# Nanobody swaps against a Desulfurella DUF374 protein

A phenylalanine on a helix marks this site on the target, a DUF374 domain-containing protein from Desulfurella. The starting nanobody packs CDR3 against that ring, while CDR1, CDR2 and the framework meet the surrounding surface. All structures and binding outcomes here come from computation, not experiment.

Target sequence: MIPFVFYVFLRFYRLFLRIKIAQEYPIKSINTPIIYAFWHESILFLPFVYLGNNLNILISTHKDGKLASDVIRYFKMGTIGGSVNRNPKKAFLEMIRLIKTQGCDIGITPDGPKGPRRKAKLGVLELAYLSGYPIVPIAFEPSNAWRLNSWDKFVVPKPLSTLTFIYKEPIYVKSKEEITEKVIELENKLNNA

Starting nanobody: EVQVVESGGGLVQPGGSLRLSCAASGFSLGADDMVMGWYRQAPGNQHERVAIIIPGDLTNYPDSVKGRFTISRDNAKNTGYLQMNSLKSEDTAVYYCAASRFLRYRKDYWGQGTQVTVSS

Predicted structure:
């Protein structure tokens, strides 16, 4: 089965990488569910650095979403929208339901699924606003990588390289008026600025 | 053409209760993407959200009012409510009802406010 083979490939490839996890904020001090945000370019080895035990990741596209969803399931993680139609209202309501009623973390690529690269859509900020839970940005620094010729310049780390994932300070959204300001803060943190 | 109107404010002693109402017209509070919230503003302060209700009747409250305030809505009457119990002097403010559609990044429907005064 193609998803299982890809999962095994990722685990094998992982052996040739040095993965470092840095925390600019002690994530365990957050006693609520967390909305993790990360650029679409950085997702290939992201499942290896999740520090919790109950994550659901937003997967939006028809075919690519099914493969990603099946692979993520081998990492013992859940997905949202990968098996449901393309109704963004439904996906958003399901994210709120999961984070509020099941106490799970949510993972989102704010620039996905179609970009523009490194431009955050406002939906993740609205999720934080409505749920009352923080966004924790995860910045990404590959030491040496191939970048695919795609809208996101997707990162494939070279063997024997270092991948550093950086958990940034949480972002809280207290009012709808601050969303446009907070999206800039989110982009800066994701860019490790 | 579209509005929300608050009512039910007044003077109450510390420890007392009030129930605020938010009557909506020109749109449905029961729409599958409708979010309603209660906000308050004391003199010299910014608006503070004190309650929000979203589709599926999921609610959220800041710590300052959690356990004391309860938001609800009655879709048949197209009216939202804020039950405020164990009121404190710090709760004195103008209270506003606001409704908006999620994934729309503008405030759409904002009331003119109702005064709540908590004083002995």

Numbering runs sequentially along each chain, with no antibody scheme. Each trial swaps binder residues in the template, meaning the best design so far.

## Trial 1: L103N and R104N

In CDR3, Leu103 rests against target Phe92 and hydrogen-bonds through its backbone to target Glu126, while Arg104 has no regular partner. Against the template, predicted binding is worse. No reliable bound structure emerges, and the pair is dropped. Losing nonpolar cover for the ring is a plausible cause, though the swaps are not separated.

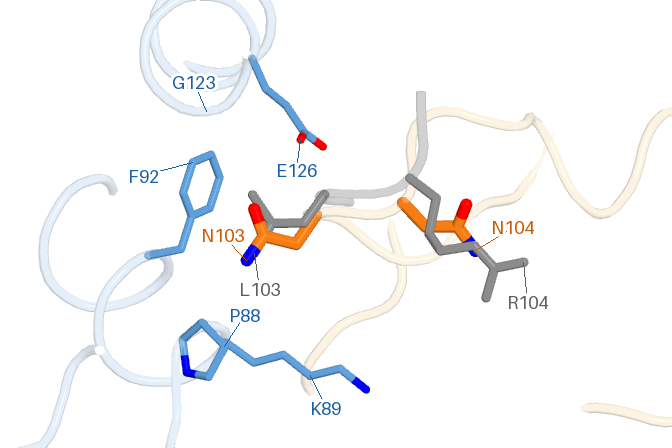
L103N and R104N, with old side chains in gray, new ones in orange, and target residues including Phe92 and Glu126 in blue. Each close-up shows one of several predicted models, with close polar atoms joined by dashes; the description keeps to bonds found in a majority of the models.

## Trial 2: D33F

Asp33 in CDR1 forms a salt bridge with target Lys89. The D33F variant is predicted to bind less strongly, so the template stays. Its placement is uncertain. Phenylalanine may give up the charge pairing without supplying enough in return.

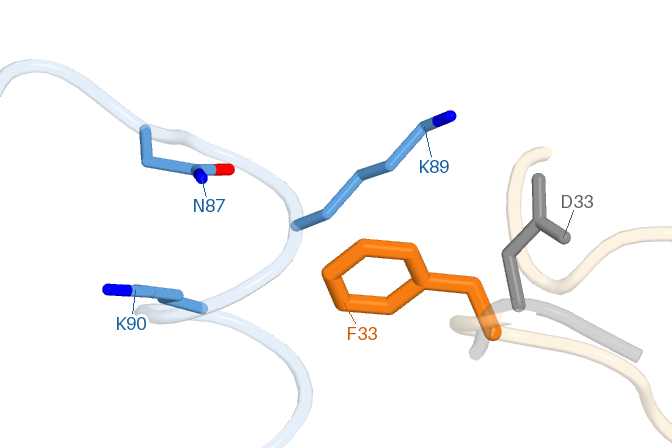
D33F beside target Asn87, Lys89 and Lys90.

## Trial 3: L103Y and Y105L

Binder Leu103 covers target Phe92, and its CDR3 neighbor Tyr105 lies against target Leu122 and Glu126. The computed outcome for target engagement is essentially no change, and the template is kept. Tyr103 meets target Pro88, Lys89 and Phe92 but lacks the backbone bond to Glu126. Leu105 leaves target Leu122 and gains a backbone bond to Lys176. These gains and losses may cancel.

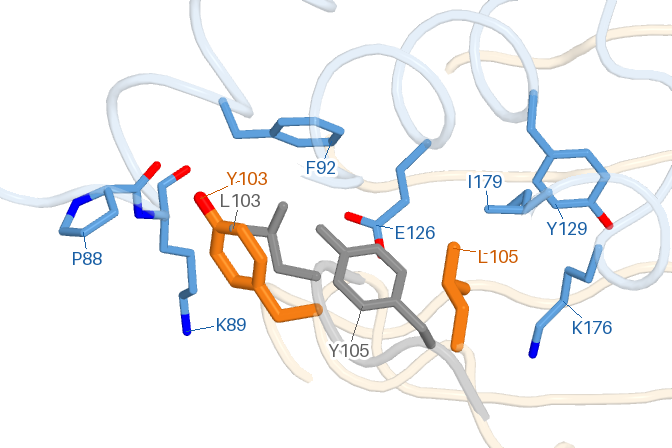
L103Y and Y105L among target Pro88, Lys89, Phe92, Glu126 and Lys176.

## Trial 4: V35D

Val35 in CDR1 sits against target Leu130. The V35D swap reduces predicted affinity and is set aside. The variant has no dependable modelled position, but pressing a carboxylate against leucine probably strips water from the charge without compensation.

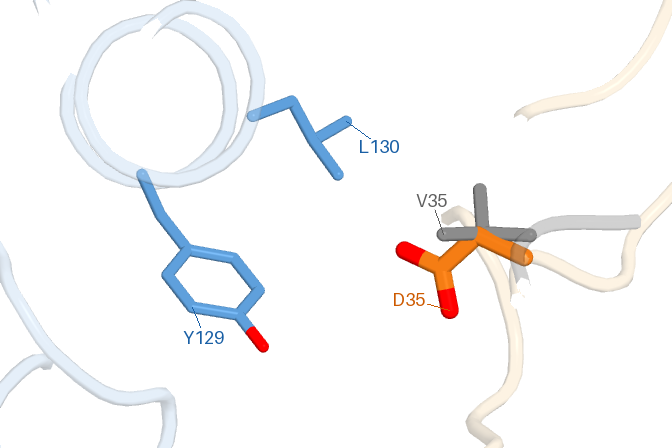
V35D near target Tyr129 and Leu130.

## Trial 5: D33Y and R104Y

Binder Asp33 pairs with target Lys89, while binder Arg104 makes no lasting contact. The swaps are expected to leave the binder about as potent as the template, which stays. Tyr33 lies along target Lys89 and Leu93, and Tyr104 grazes target Lys176. The salt bridge thus seems replaceable here, perhaps because the added packing makes up for it.

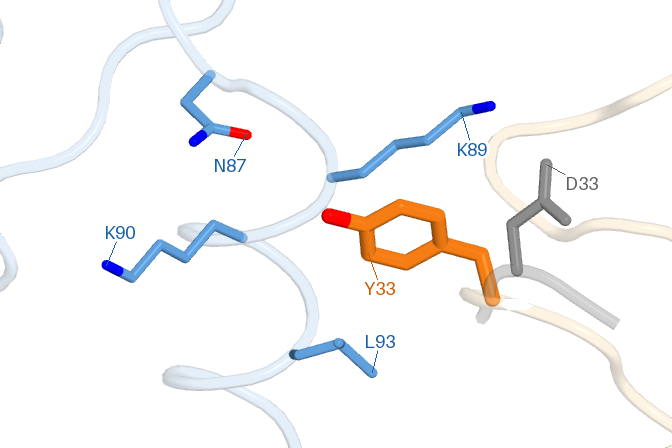
D33Y with target Asn87, Lys89, Lys90 and Leu93.

## Trial 6: L58Y and N60S

In CDR2, Leu58 contacts target Ile96 and Arg97, and Asn60 hydrogen-bonds to target Lys100 and the Ser131 backbone. The prediction places this pair below the template, so neither is kept. With no trustworthy complex to inspect, the cause is open: tyrosine may crowd the helix, or serine may be too short for those bonds.

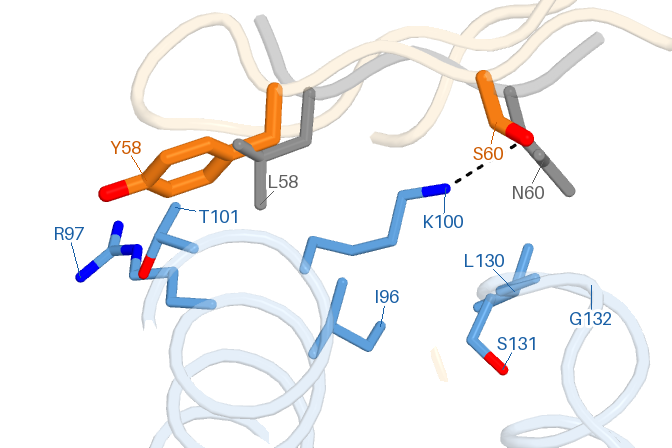
L58Y and N60S near target Ile96, Arg97, Lys100 and Ser131.

## Trial 7: D32T

Asp32 in CDR1 only brushes target Lys89 and Leu93. The D32T variant is expected to bind more weakly, and aspartate stays. No clear binding arrangement is found. Such light contact explains little, although a negative charge can attract a nearby lysine without close packing.

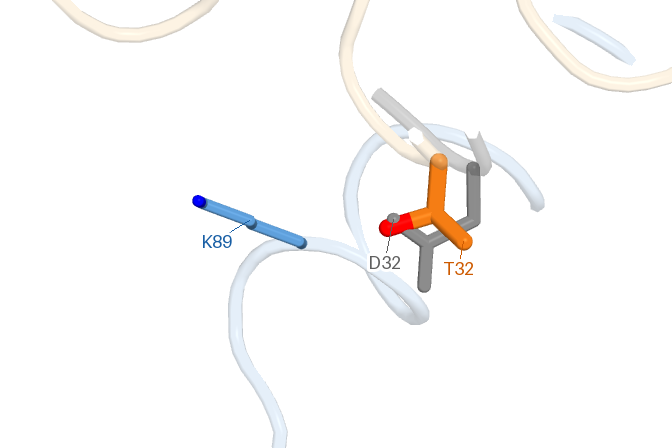
D32T next to target Lys89.

## Trial 8: I52R and Y105I

Ile52 in CDR2 just reaches target Leu130, while binder Tyr105 leans on target Leu122 and Glu126. The modelled outcome for engagement is a loss, leaving the template in place. The variant cannot be positioned with confidence. A long, charged arginine may suit the leucine patch poorly, but losing the ring at 105 could also contribute.

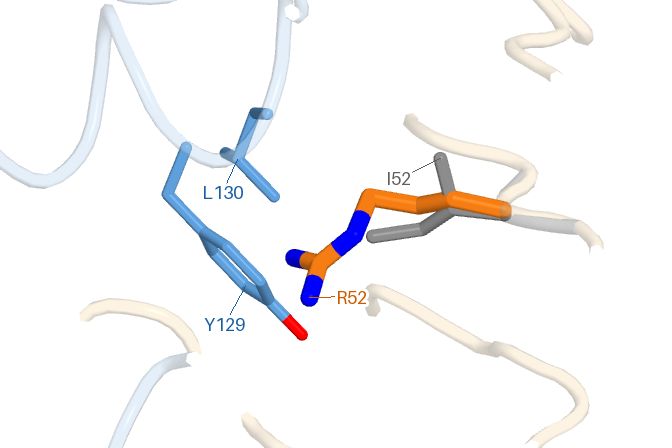
I52R laid onto the earlier design's pose, near target Tyr129 and Leu130.

## Trial 9: P55I and F102L

Pro55 in CDR2 touches target Leu93, and Phe102 in CDR3 fits against target Lys89, Phe92 and Leu93. Together the swaps lower computed affinity and are discarded. The bound geometry is unresolved. Removing proline may loosen CDR2, but that effect cannot be told apart from the leucine's.

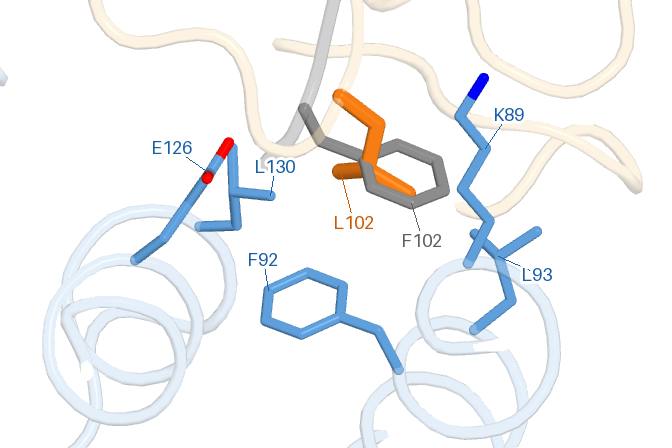
F102L among target Lys89, Phe92 and Leu93.

## Trial 10: F102I

Binder Phe102, seated against target Lys89, Phe92 and Leu93, now changes alone. F102I is predicted to make the binder far more potent, and this variant becomes the template. Ile102 keeps the same partners, while binder Leu58 loses touch with target Arg97. The contacts do not explain the gain, which may reflect a subtler change in fit or loop shape.

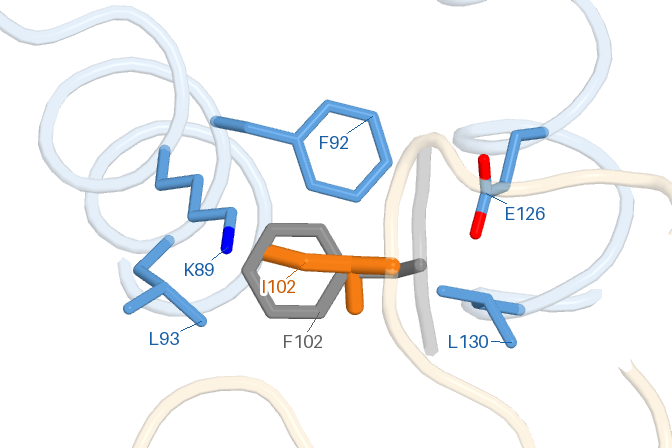
F102I with target Lys89, Phe92, Leu93, Glu126 and Leu130.

## Trial 11: T59D and L103I

Thr59 in CDR2 skims target Lys100. Binder Leu103 contacts target Pro88, Lys89 and Phe92, with its backbone bonded to Glu126. Against the template, computed binding is far worse, and both swaps are dropped. No convincing complex results. Isoleucine branches closer to the backbone than leucine and might distort the loop, though T59D may share responsibility.

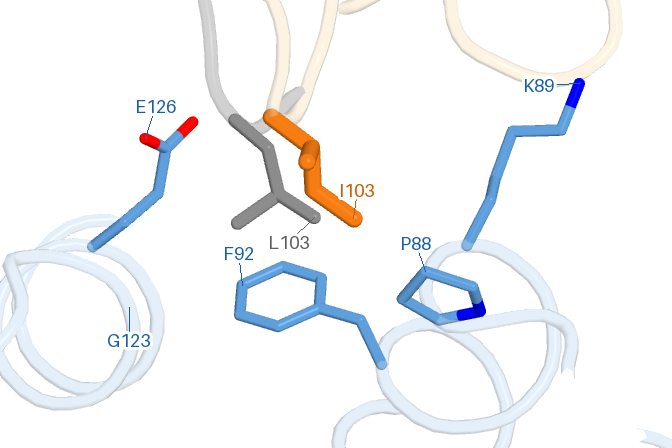
L103I beside target Pro88, Lys89, Phe92 and Glu126.

## Trial 12: I54L

Ile54 in CDR2 spans target Ile96 and Leu130. The I54L variant is predicted to bind about as strongly, so isoleucine remains. Leu54 retains only the Leu130 contact, suggesting that this nonpolar patch tolerates some change in shape.

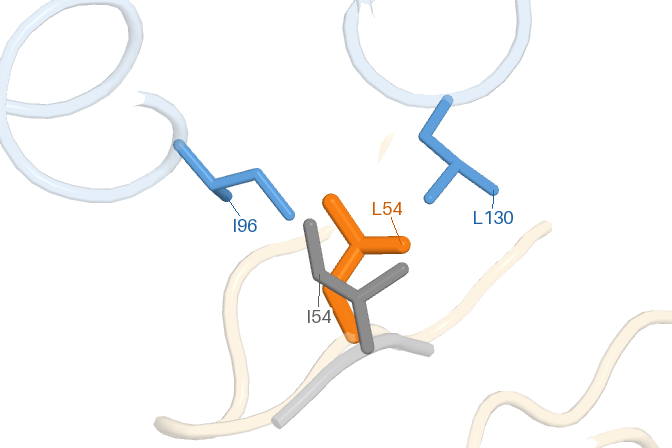
I54L with target Ile96 and Leu130.

## Trial 13: N60D and S100W

Binder Asn60 hydrogen-bonds to the backbone of target Ser131, and Ser100 in CDR3 scarcely reaches target Lys176. The predicted outcome for engagement is an improvement, and both swaps enter the template. Asp60 trades the hydrogen bond for a salt bridge with target Lys100, while binder Trp100 lies against target Tyr129 and Lys176. The charge pair, the broad ring or both could account for the gain.

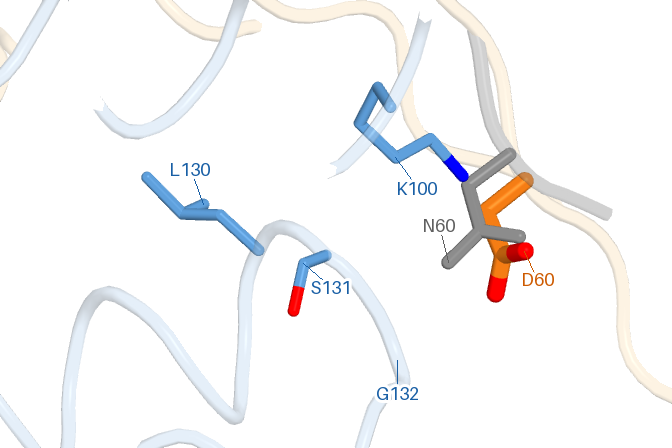
N60D near target Lys100, Leu130, Ser131 and Gly132.

## Trial 14: Y105F and R106K

Binder Tyr105 now contacts target Leu122, Glu126, Lys176 and Ile179, with a backbone bond to Lys176. Binder Arg106 lightly touches target Leu122 and Thr180. The swaps enhance modelled affinity and are carried forward.

Phe105 keeps the tyrosine's contacts and adds target Thr180, while Lys106 stays peripheral. Binder Trp100 gains a hydrogen bond to target Glu126, and binder Asp60 loses its salt bridge. Removing the hydroxyl may let the ring settle more closely, but neither swap is tested alone.

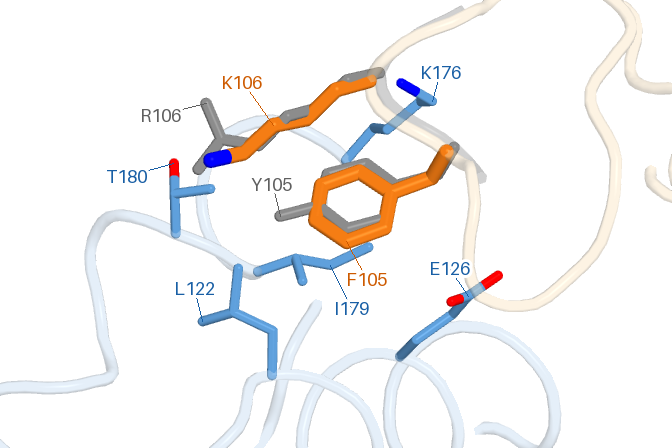
Y105F and R106K among target Leu122, Glu126, Lys176, Ile179 and Thr180.

## Trial 15: I102Y

Binder Ile102 nestles against target Lys89, Phe92 and Leu93. I102Y is expected to leave binding potency about equal, and the template is unchanged. Tyr102 loses target Leu93 but keeps the other partners and hydrogen-bonds to the Lys89 backbone, which may compensate. A ring can apparently fit here, so size alone is unlikely to explain isoleucine's advantage over phenylalanine.

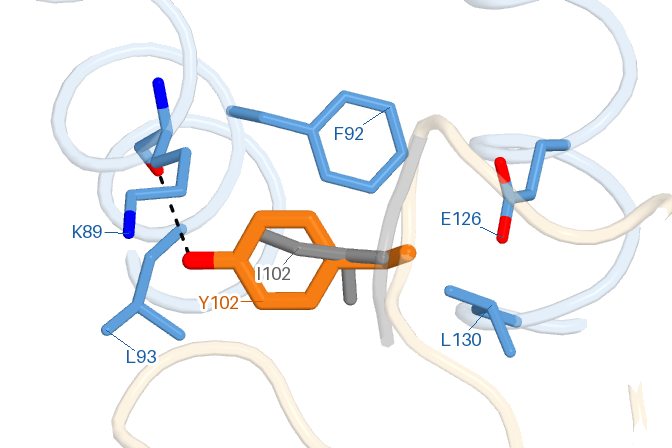
I102Y beside target Lys89, Phe92 and Leu93.

## Trial 16: D33S and L103I

Binder Asp33 rests on target Lys89. Binder Leu103 covers target Pro88 and Phe92 and keeps its backbone bond to Glu126. The prediction puts this pair far below the template, which stays. The variant finds no well-defined placement. Both pairs containing L103I fall sharply, casting suspicion on isoleucine without isolating its effect.

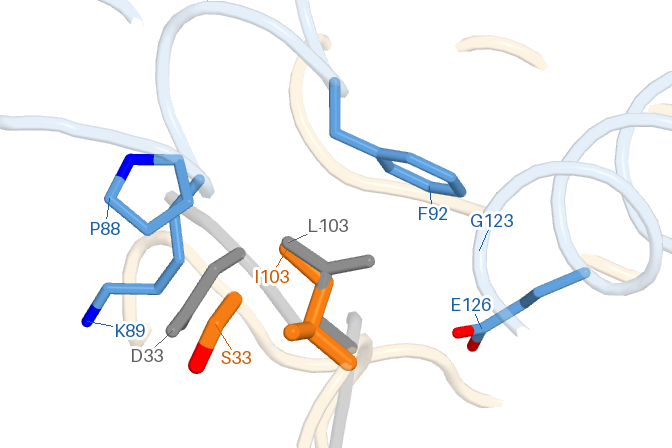
D33S and L103I with target Pro88, Lys89, Phe92 and Glu126.

## Trial 17: R104G

Binder Arg104 makes only glancing contact with target Glu126. The R104G variant is computed to bind less strongly, so arginine is retained. Gly104 has no steady partner. Elsewhere in the binder, Phe105 loses its backbone bond to target Lys176 and Leu58 leaves target Lys100 and Thr101, although Asp60 regains its salt bridge. Glycine may make CDR3 too flexible to hold its neighbors in place.

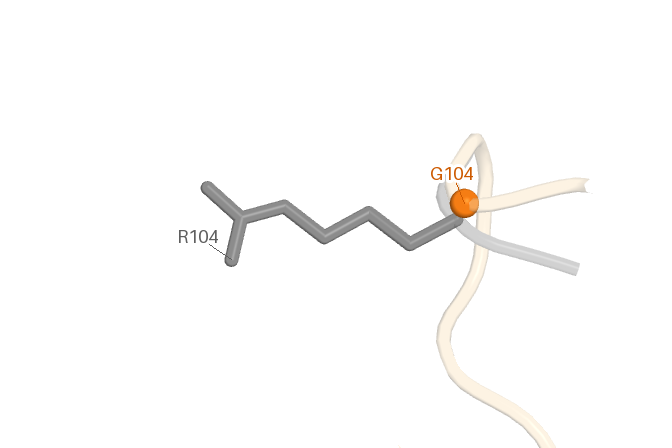
R104G, with no target residue close enough to be drawn.

## Trial 18: L103Y and D108K

Binder Leu103 lies on target Pro88 and Phe92, while Asp108 in CDR3 forms a salt bridge with target Lys176. The predicted outcome for engagement is a large loss, and neither swap is kept. Tyr103 holds target Phe92 and the backbone bond to Glu126 but loses Pro88. Lys108 merely grazes target Tyr129 and Lys176, and binder Trp100 loses its hydrogen bond. Charge reversal beside a lysine seems the likelier cause, since L103Y is tolerated in trial 3, albeit in a different setting.

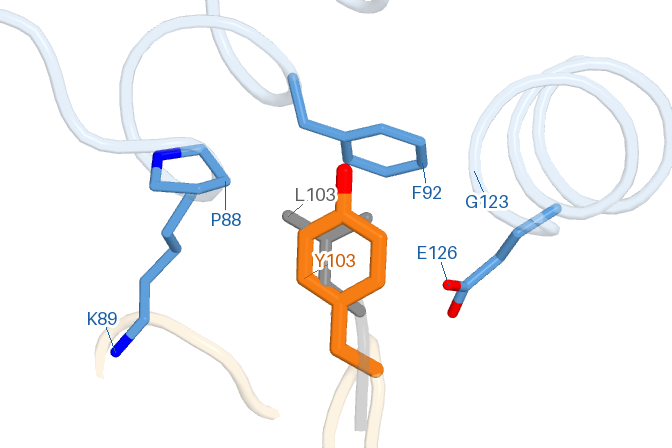
L103Y near target Pro88, Lys89, Phe92 and Glu126.

## The final design

The best design is the template from trial 14, carrying N60D, S100W, F102I, Y105F and R106K. It is predicted to bind far better than the start, with a confidently modelled interface.

Final sequence: EVQVVESGGGLVQPGGSLRLSCAASGFSLGADDMVMGWYRQAPGNQHERVAIIIPGDLTDYPDSVKGRFTISRDNAKNTGYLQMNSLKSEDTAVYYCAAWRILRFKKDYWGQGTQVTVSS

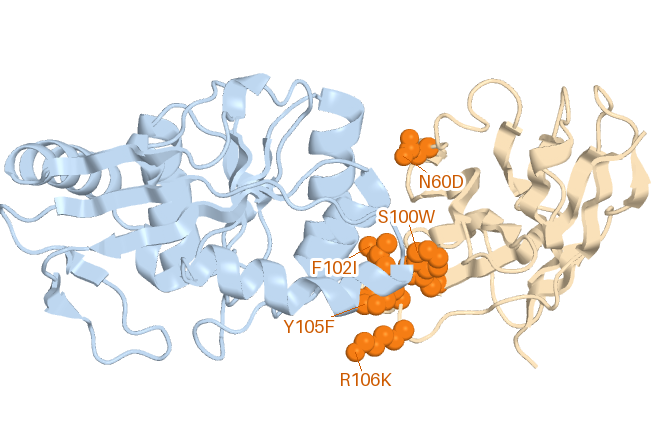
The whole final complex, with the target pale blue, the binder pale orange and side chains that differ from the start as orange spheres.

## What this target wants from a binder

The predictions favor a CDR3 that sets nonpolar side chains against the target's helices. Around target Phe92, that means isoleucine or tyrosine at binder position 102 and leucine at 103. Toward target Glu126 and Lys176, they favor the aromatic Trp100 and Phe105, though each arrives with a second swap. Backbone hydrogen bonds from binder positions 103 and 105 accompany this packing.

Acidic side chains suit the target's lysines: in the final model, binder Asp32 pairs with Lys89 and binder Asp108 with Lys176, while the salt bridge from binder Asp60 comes and goes across variants. The binder's Val35, Ile54 and Pro55 cover the nonpolar patch of target Leu93, Ile96 and Leu130, and framework Tyr39 and Arg49 hydrogen-bond to target Tyr129.

Single swaps argue against aspartate at binder position 35, threonine at 32, phenylalanine at 33 and glycine at 104. With less certainty, because they come from paired swaps, the predictions also disfavor isoleucine or asparagine at 103 and a positive charge at 52 or 108.